# Reading an antibody interface with YusQ

The target is YusQ, a putative tautomerase; the sequence here may cover just one domain. The site spans a helix, the loop that follows it, and nearby residues from elsewhere in the chain.

Target sequence: MPFVRISLRKGKSPDYLMALADNIQRALVETFDVPENDRFQTIHQHDENELIFDRSYLAGPRSDDFVYISITIGRPRTGEMKAALYRRLADLLAQSPGLRPEDVMIVISTSAPEDWSFGDGIAQMTDPDWRLRVAGGRQ

Starting antibody Fv: VH: EVTLKESGPALVKPTQTLTLTCTFSGFSVDEYEGVAGWIRQPPGKALEWLANINEFDQKNYNPSLKNRLTISKDTSKNQVVLTMTNMDPVDTATYYCARIGNARQRVWGQGTMVTVSS VL: DIQMTQSPSSLSASVGDRVTITCLASEDVGFYLAWYQQKPGKAPKLLIYAASTLRSGVPSRFSGSGSGTDYTLTISSLQPEDFATYYCQQSRNNLWTFGGGTKVEIK

Co-folded model of the target and the binder:
Amino acid sequence: MPFVRISLRKGKSPDYLMALADNIQRALVETFDVPENDRFQTIHQHDENELIFDRSYLAGPRSDDFVYISITIGRPRTGEMKAALYRRLADLLAQSPGLRPEDVMIVISTSAPEDWSFGDGIAQMTDPDWRLRVAGGRQ
Amino acid sequence: EVTLKESGPALVKPTQTLTLTCTFSGFSVDEYEGVAGWIRQPPGKALEWLANINEFDQKNYNPSLKNRLTISKDTSKNQVVLTMTNMDPVDTATYYCARIGNARQRVWGQGTMVTVSS
Amino acid sequence: DIQMTQSPSSLSASVGDRVTITCLASEDVGFYLAWYQQKPGKAPKLLIYAASTLRSGVPSRFSGSGSGTDYTLTISSLQPEDFATYYCQQSRNNLWTFGGGTKVEIK
């Protein structure tokens, strides 16, 4: 189960933001074995002085259309799978909403099952009987 | 190779309850990300989704049939199980088990014929 | 409930023809759209997923296009083995809906 944080400057249309978010999910489905409806995303839109980035570090020149995509994953993926994600997402975003590849920065963080609570104060991924724990208060 | 196989063909009388099993080979039903489910097809007619279940036991049902359907996993037998109550001759169809995960691992069983007649 | 309206319900074409099949969704299904081929007595076979991505091993004469509510499967040059029924499927929110199918007959 990935969780995605998307950081960009304010001023894009709702259609632009939905295309961005949809294509991130599509790339995860195609390259990371993510079930297509396992989707958690936040879109963080910043004023011009709230997103600070280098214009040329290892890629560029970056424009004001720069997007930072932070992806937290619940289990490891191989380097080959990550490379496929980076390539596929760059291609998809270039088609829609029309982002240049040099404006797309991706960072992946790997977590363990115990690092997630999906609600109810329970670590669902470490407790195979989590439904019983939610129901057990109603005995 | 990942494969799915439905329980054998069935003849069911009207009002009886149908139980179908889908046996997974090549992976465990609860150790693999994805959604497994059931689809039926009446002879000469379109595919109709019935229910699905994920590795965390989260379930979805076709709203028009929800009151008649129960889907579950049996991890000891590596199976997904469908129960459908109050069978009627219009429920005569081929029943398919399928798994939809990533696109590379979308797998269908061969299907099993269920006939409902007196 | 998302409804999928598939057209035409059937068509006849000659080997080499360009064939198009359409699906209209009652609401936005985004990339959550797949196309299947089904031959008589067989389970459906996935052709296209994520609206336009060709499954590995599927011939390049098959293509998918569209977004939002309007989707198209295209066969650029129909072959004898393409006689089959074709289905679209949406899967948004893990609620699966199939189109009514399009039977393609080779003249």

HC and LC mark the binder's heavy and light chains, and numbering runs sequentially along each chain rather than following an antibody scheme. All structures and outcomes here are model predictions, and none comes from an experiment. Each variant is built on and compared with the baseline, the best design so far.

## 1. LC W96Y

Problem: What happens when tyrosine replaces this CDR-L3 tryptophan?

Solution: LC W96Y leaves predicted affinity about level and is not kept. Tryptophan has no stable target contact, and tyrosine only grazes target E36. HC Y32 gains packing against target M1 while contacts with target N37 are lost, changes that may offset each other.

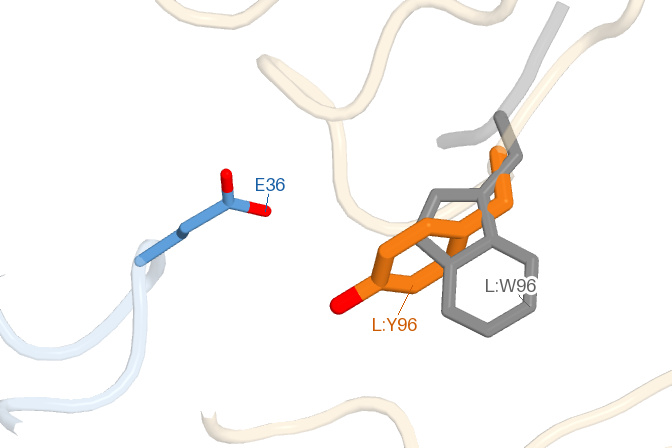
LC W96Y is shown near target E36, with the old side chain gray, the new one orange and the target blue. Only one of the repeated predictions is pictured each time, with dashes for its possible hydrogen bonds; some don't hold up in repeat predictions, and the text doesn't count them.

## 2. LC Y32N

Problem: How does a small amide compare with tyrosine in CDR-L1?

Solution: With LC Y32N, predicted affinity falls sharply. The tyrosine lies against target E36 and N37 and hydrogen-bonds to the E36 backbone and R39. The variant cannot be placed reliably, but asparagine probably lacks the reach and surface for those jobs.

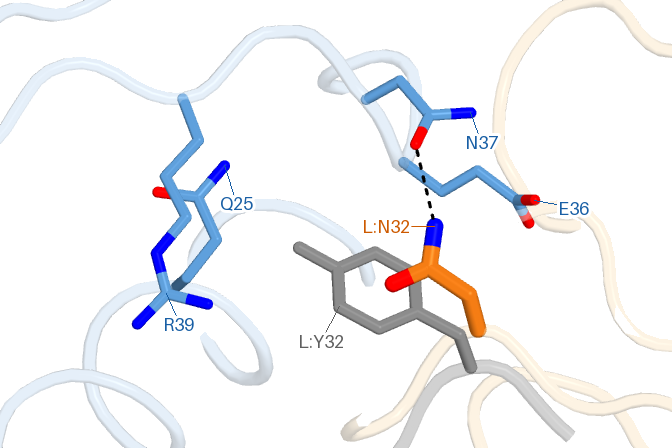
LC Y32N is shown with target Q25, E36, N37 and R39.

## 3. HC Q105R

Problem: What does an added positive charge do in CDR-H3?

Solution: HC Q105R roughly ties in the prediction, so the baseline stays. Glutamine has no consistent partner, and arginine merely brushes target D33. HC G101 gains a backbone hydrogen bond with target E36, but HC N102 loses its packing on target D33, whose charge now sits near the like-charged HC E33.

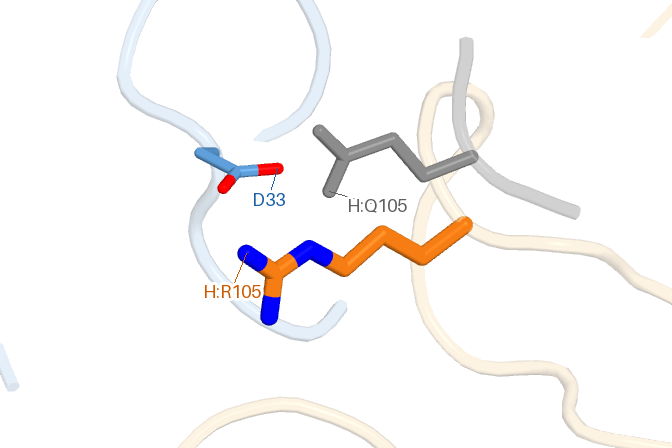
HC Q105R is shown with target D33.

## 4. HC Y32M

Problem: What follows from trading a CDR-H1 ring for flexible methionine?

Solution: Predicted affinity rises with HC Y32M, which joins the baseline. Neither side chain contacts the target steadily at this stage, so the contacts do not explain the gain.

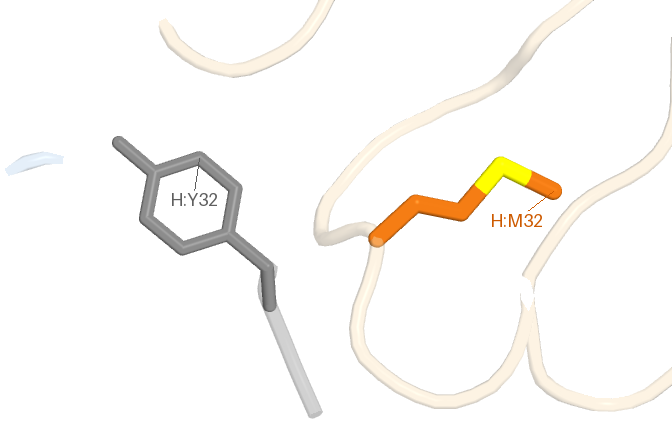
HC Y32M is shown with no target residue near enough to draw.

## 5. LC F31Y

Problem: How does adding a hydroxyl to this CDR-L1 phenylalanine play out?

Solution: LC F31Y comes out far behind in the prediction. Phenylalanine rests on the target helix at D22, Q25, R26 and V29. Tyrosine yields no dependable pose; perhaps its polar tip cannot be accommodated against that surface.

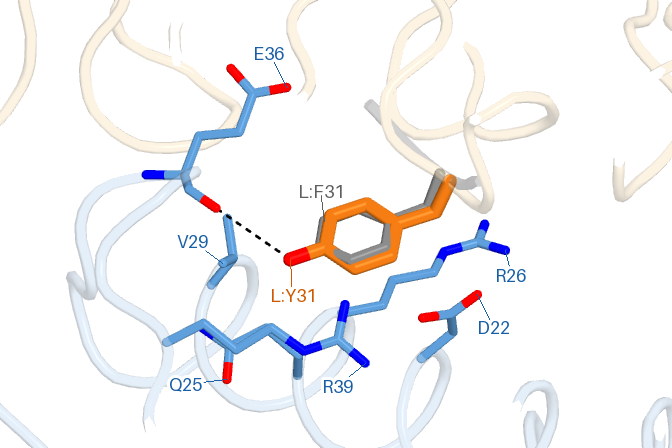
LC F31Y is shown with target D22, Q25, R26 and V29.

## 6. HC Q58Y, HC N102Y and LC F31E

Problem: What is the combined effect of two tyrosines and a glutamate?

Solution: Together, HC Q58Y, HC N102Y and LC F31E lower predicted affinity greatly. Beforehand, HC Q58 in CDR-H2 has no lasting contact, HC N102 in CDR-H3 leans on target D33, and LC F31 covers the helix. The variant's placement is uncertain. Losing the phenylalanine is a plausible cause, though no edit is isolated here.

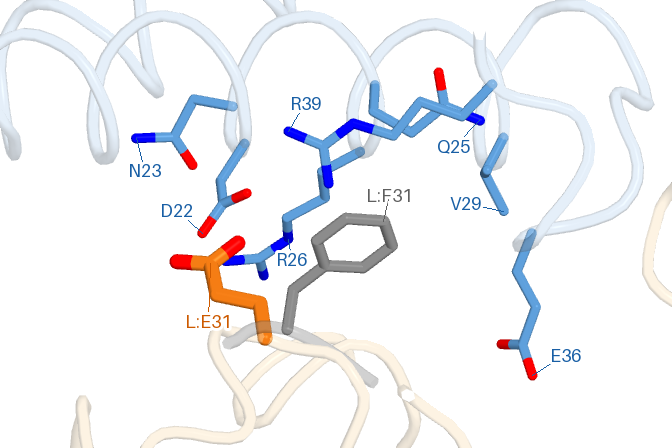
LC F31E is laid onto the earlier design's pose beside target D22, Q25, R26 and V29.

## 7. HC G34V, HC Q58N and HC Q105R

Problem: How does the design respond to one edit in each HC CDR?

Solution: HC G34V, HC Q58N and HC Q105R come out ahead in the prediction, and all enter the baseline. Valine gives up glycine's faint touch on target P35, while asparagine just reaches target R131. HC R105 now packs against target D33 and forms a salt bridge with it, and HC N102 gains packing and a hydrogen bond at target V34.

This firmer hold on the loop may outweigh HC E33 approaching the like-charged target D38. No single edit can take the credit, and HC Q105R alone made little difference earlier.

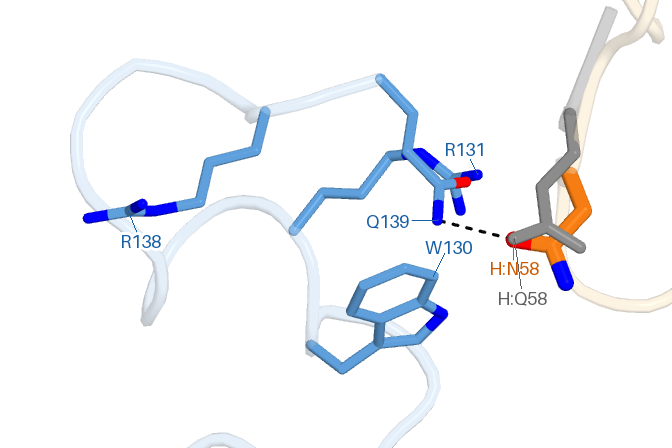
HC Q58N is shown with target W130, R131, R138 and Q139.

## 8. LC S52E

Problem: What changes when a CDR-L2 serine becomes acidic?

Solution: Predicted affinity holds steady with LC S52E, which is set aside. A hydrogen bond to target R26 becomes a salt bridge. The cost of pulling water away from the charges may cancel their attraction.

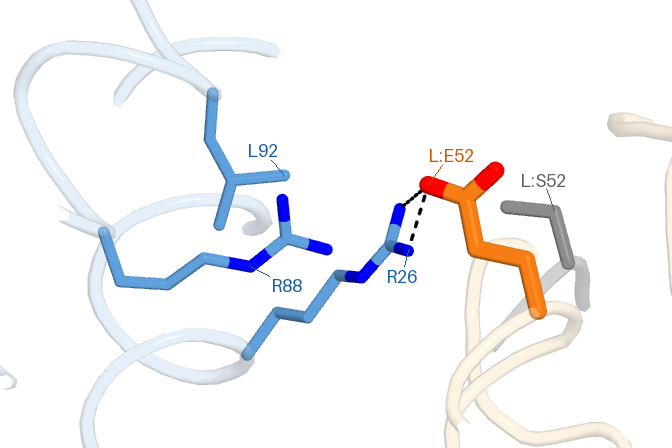
LC S52E is shown with target R26, R88 and L92.

## 9. LC Y32H

Problem: How does histidine's ring compare with tyrosine's?

Solution: LC Y32H falls behind in the prediction. Histidine still packs against target E36 but loses the hydrogen bonds to its backbone and to target R39. This suggests that tyrosine's reach and polar contacts matter alongside its ring.

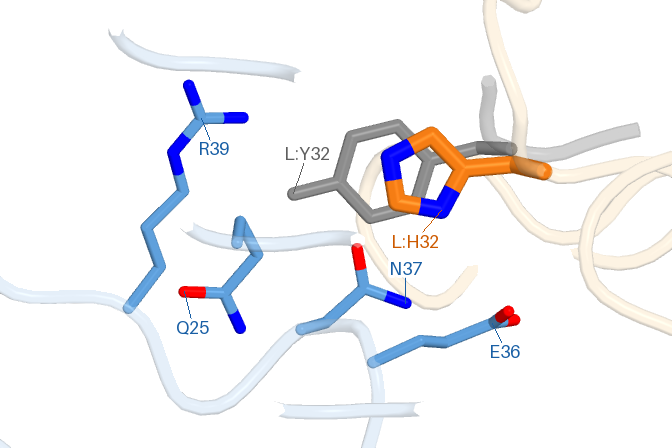
LC Y32H is shown with target Q25, E36, N37 and R39.

## 10. LC F31K

Problem: What does lysine do opposite the target helix?

Solution: LC F31K sends predicted affinity steeply down. The ring that lies across target D22, Q25 and R26 is gone, and no trustworthy pose emerges. A flexible, charged chain probably cannot reproduce that packing.

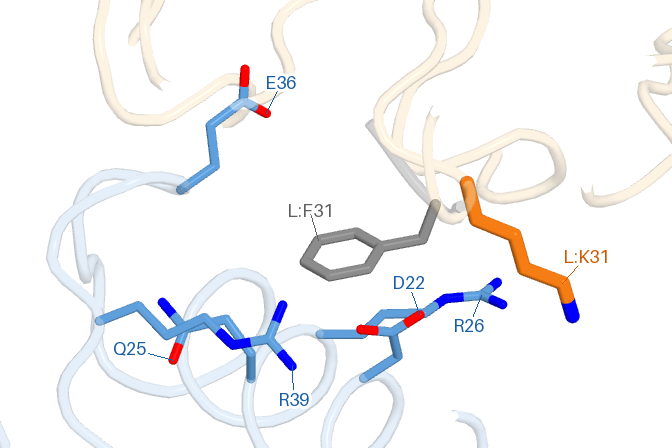
LC F31K is laid onto the earlier design's pose beside target D22, Q25 and R26.

## 11. LC F31D

Problem: And what about a short, negative side chain there?

Solution: LC F31D also trails far behind in the prediction, again without a reliable pose. Since either charge and even tyrosine fare poorly, this patch appears to prefer a wholly nonpolar ring, despite its charged residues.

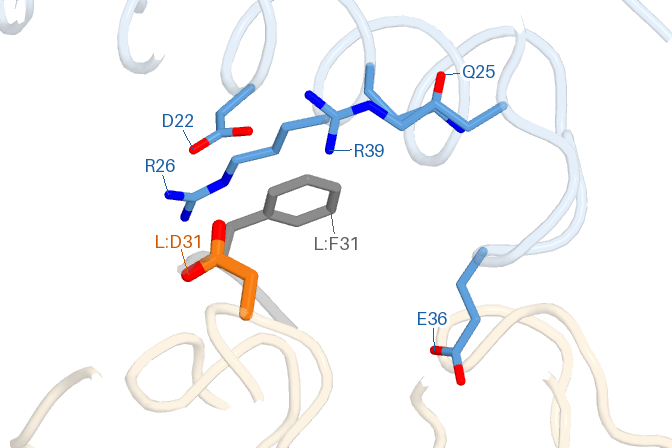
LC F31D is shown with target D22, Q25 and R26.

## 12. HC N102M

Problem: What results from making this CDR-H3 residue nonpolar?

Solution: HC N102M draws about even in the prediction and is not retained. Asparagine hydrogen-bonds to the backbone of target V29 and V34 and packs against D33 and V34; methionine only packs, against D33 and P35. Hydrogen bonds to target E36 also go. New contacts may compensate, including a salt bridge from HC D30 to target R131 and HC F56 packing against target F118.

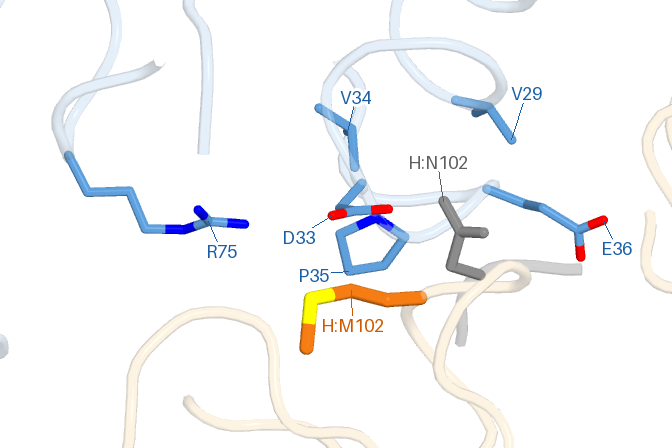
HC N102M is shown with target V29, D33, V34 and P35.

## 13. LC Y49K

Problem: How does a tyrosine-to-lysine edit in the framework fare?

Solution: Predicted affinity drops heavily with LC Y49K. Tyrosine sits against target E30, which lysine scarcely reaches despite its opposite charge. The HC R105 salt bridge to target D33 disappears, as do hydrogen bonds to the backbone of target V34 and E36. The ring may therefore help seat the wider interface.

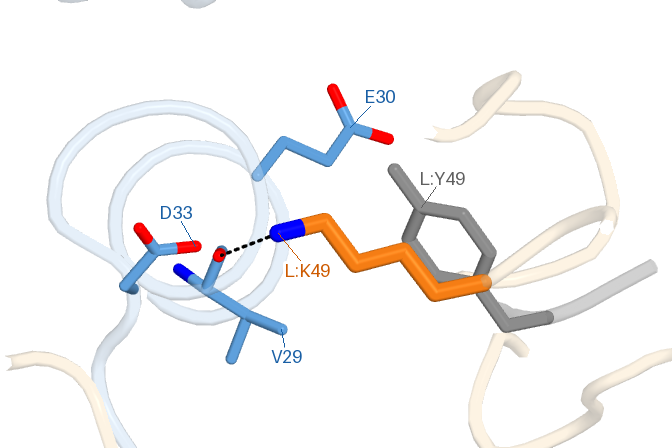
LC Y49K is shown with target V29, E30 and D33.

## 14. HC N102F

Problem: What does an aromatic ring do against the target loop?

Solution: HC N102F comes out behind in the prediction. Phenylalanine packs along target D33, V34 and P35 but cannot make asparagine's hydrogen bonds. Unlike methionine, it brings no new contacts elsewhere, which may explain the difference.

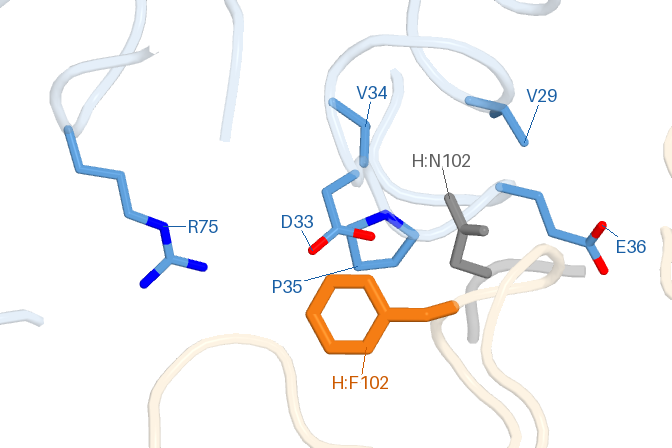
HC N102F is shown with target V29, D33, V34 and P35.

## 15. LC W96Y

Problem: How does this edit behave on the current baseline?

Solution: This time LC W96Y raises predicted affinity and is carried forward. Where tryptophan has no stable contact, tyrosine lightly touches target E36 and N37. The LC N94 backbone gains a hydrogen bond to target N37, and HC E33 no longer sits near target D38. Given the earlier tie, the benefit seems indirect and dependent on the surrounding sequence.

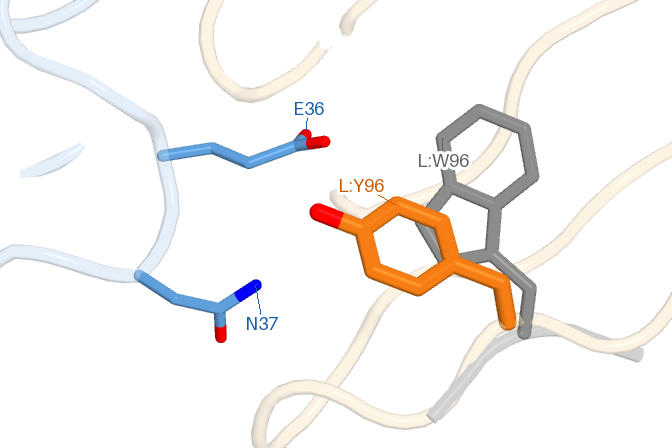
LC W96Y is shown with target E36 and N37.

## 16. HC E33T

Problem: What happens when threonine replaces this CDR-H1 glutamate?

Solution: Predicted affinity falls with HC E33T. Packing against target P35 survives, but the salt bridges to target R75 and R77 vanish, and HC N102 and HC R104 lose polar contacts with target D33. Glutamate's charge and length probably both contribute.

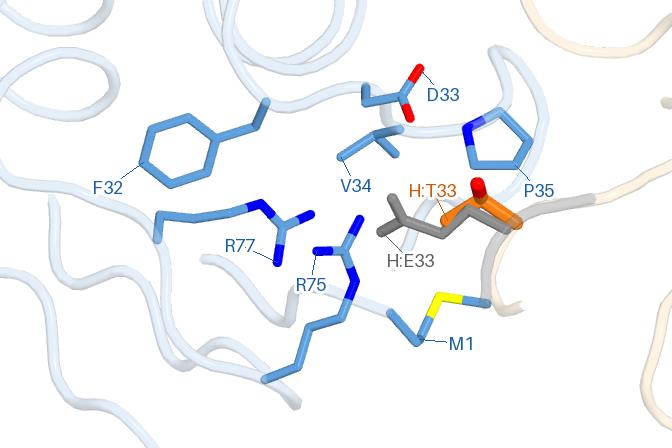
HC E33T is shown with target D33, P35, R75 and R77.

## What the predictions favor

The best design is variant 15, carrying HC Y32M, HC G34V, HC Q58N, HC Q105R and LC W96Y. It comes out far ahead of the start in the prediction, with moderate confidence in its modelled interface.

Final sequence: VH: EVTLKESGPALVKPTQTLTLTCTFSGFSVDEMEVVAGWIRQPPGKALEWLANINEFDNKNYNPSLKNRLTISKDTSKNQVVLTMTNMDPVDTATYYCARIGNARRRVWGQGTMVTVSS VL: DIQMTQSPSSLSASVGDRVTITCLASEDVGFYLAWYQQKPGKAPKLLIYAASTLRSGVPSRFSGSGSGTDYTLTISSLQPEDFATYYCQQSRNNLYTFGGGTKVEIK

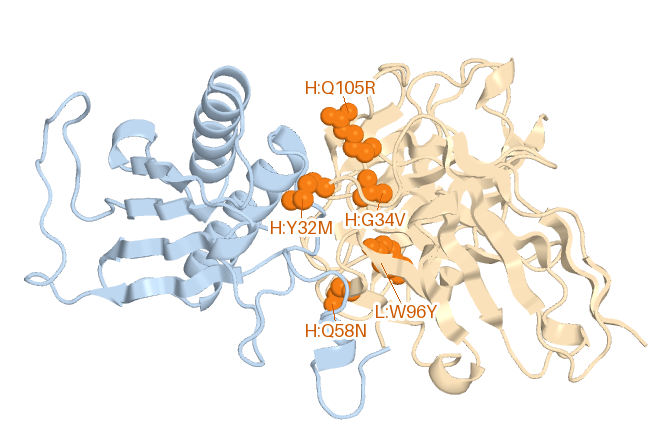
The final complex shows the target in pale blue, the binder in pale orange, and side chains that differ from the start as orange spheres.

Along the target helix, the predictions favor aromatic packing: phenylalanine at LC 31 against D22, Q25 and R26, and tyrosine at LC 49 beside E30. On the target loop, they favor tyrosine at LC 32, reaching E36 and R39, and a small hydrogen-bonding amide at HC 102, although methionine is tolerated.

Complementary charges surround these contacts, with HC E33 facing target R75 and R77, HC R104 and HC R105 facing target D33, and HC R106 facing target E36. Of these, only HC E33 is tested by removing its charge. Methionine at HC 32, which packs against target R75 in the final model, is also favored, as is tyrosine at LC 96 alongside the HC edits.

The predictions argue against a charge or hydroxyl at LC 31, shorter side chains at LC 32, lysine at LC 49, phenylalanine at HC 102 and threonine at HC 33.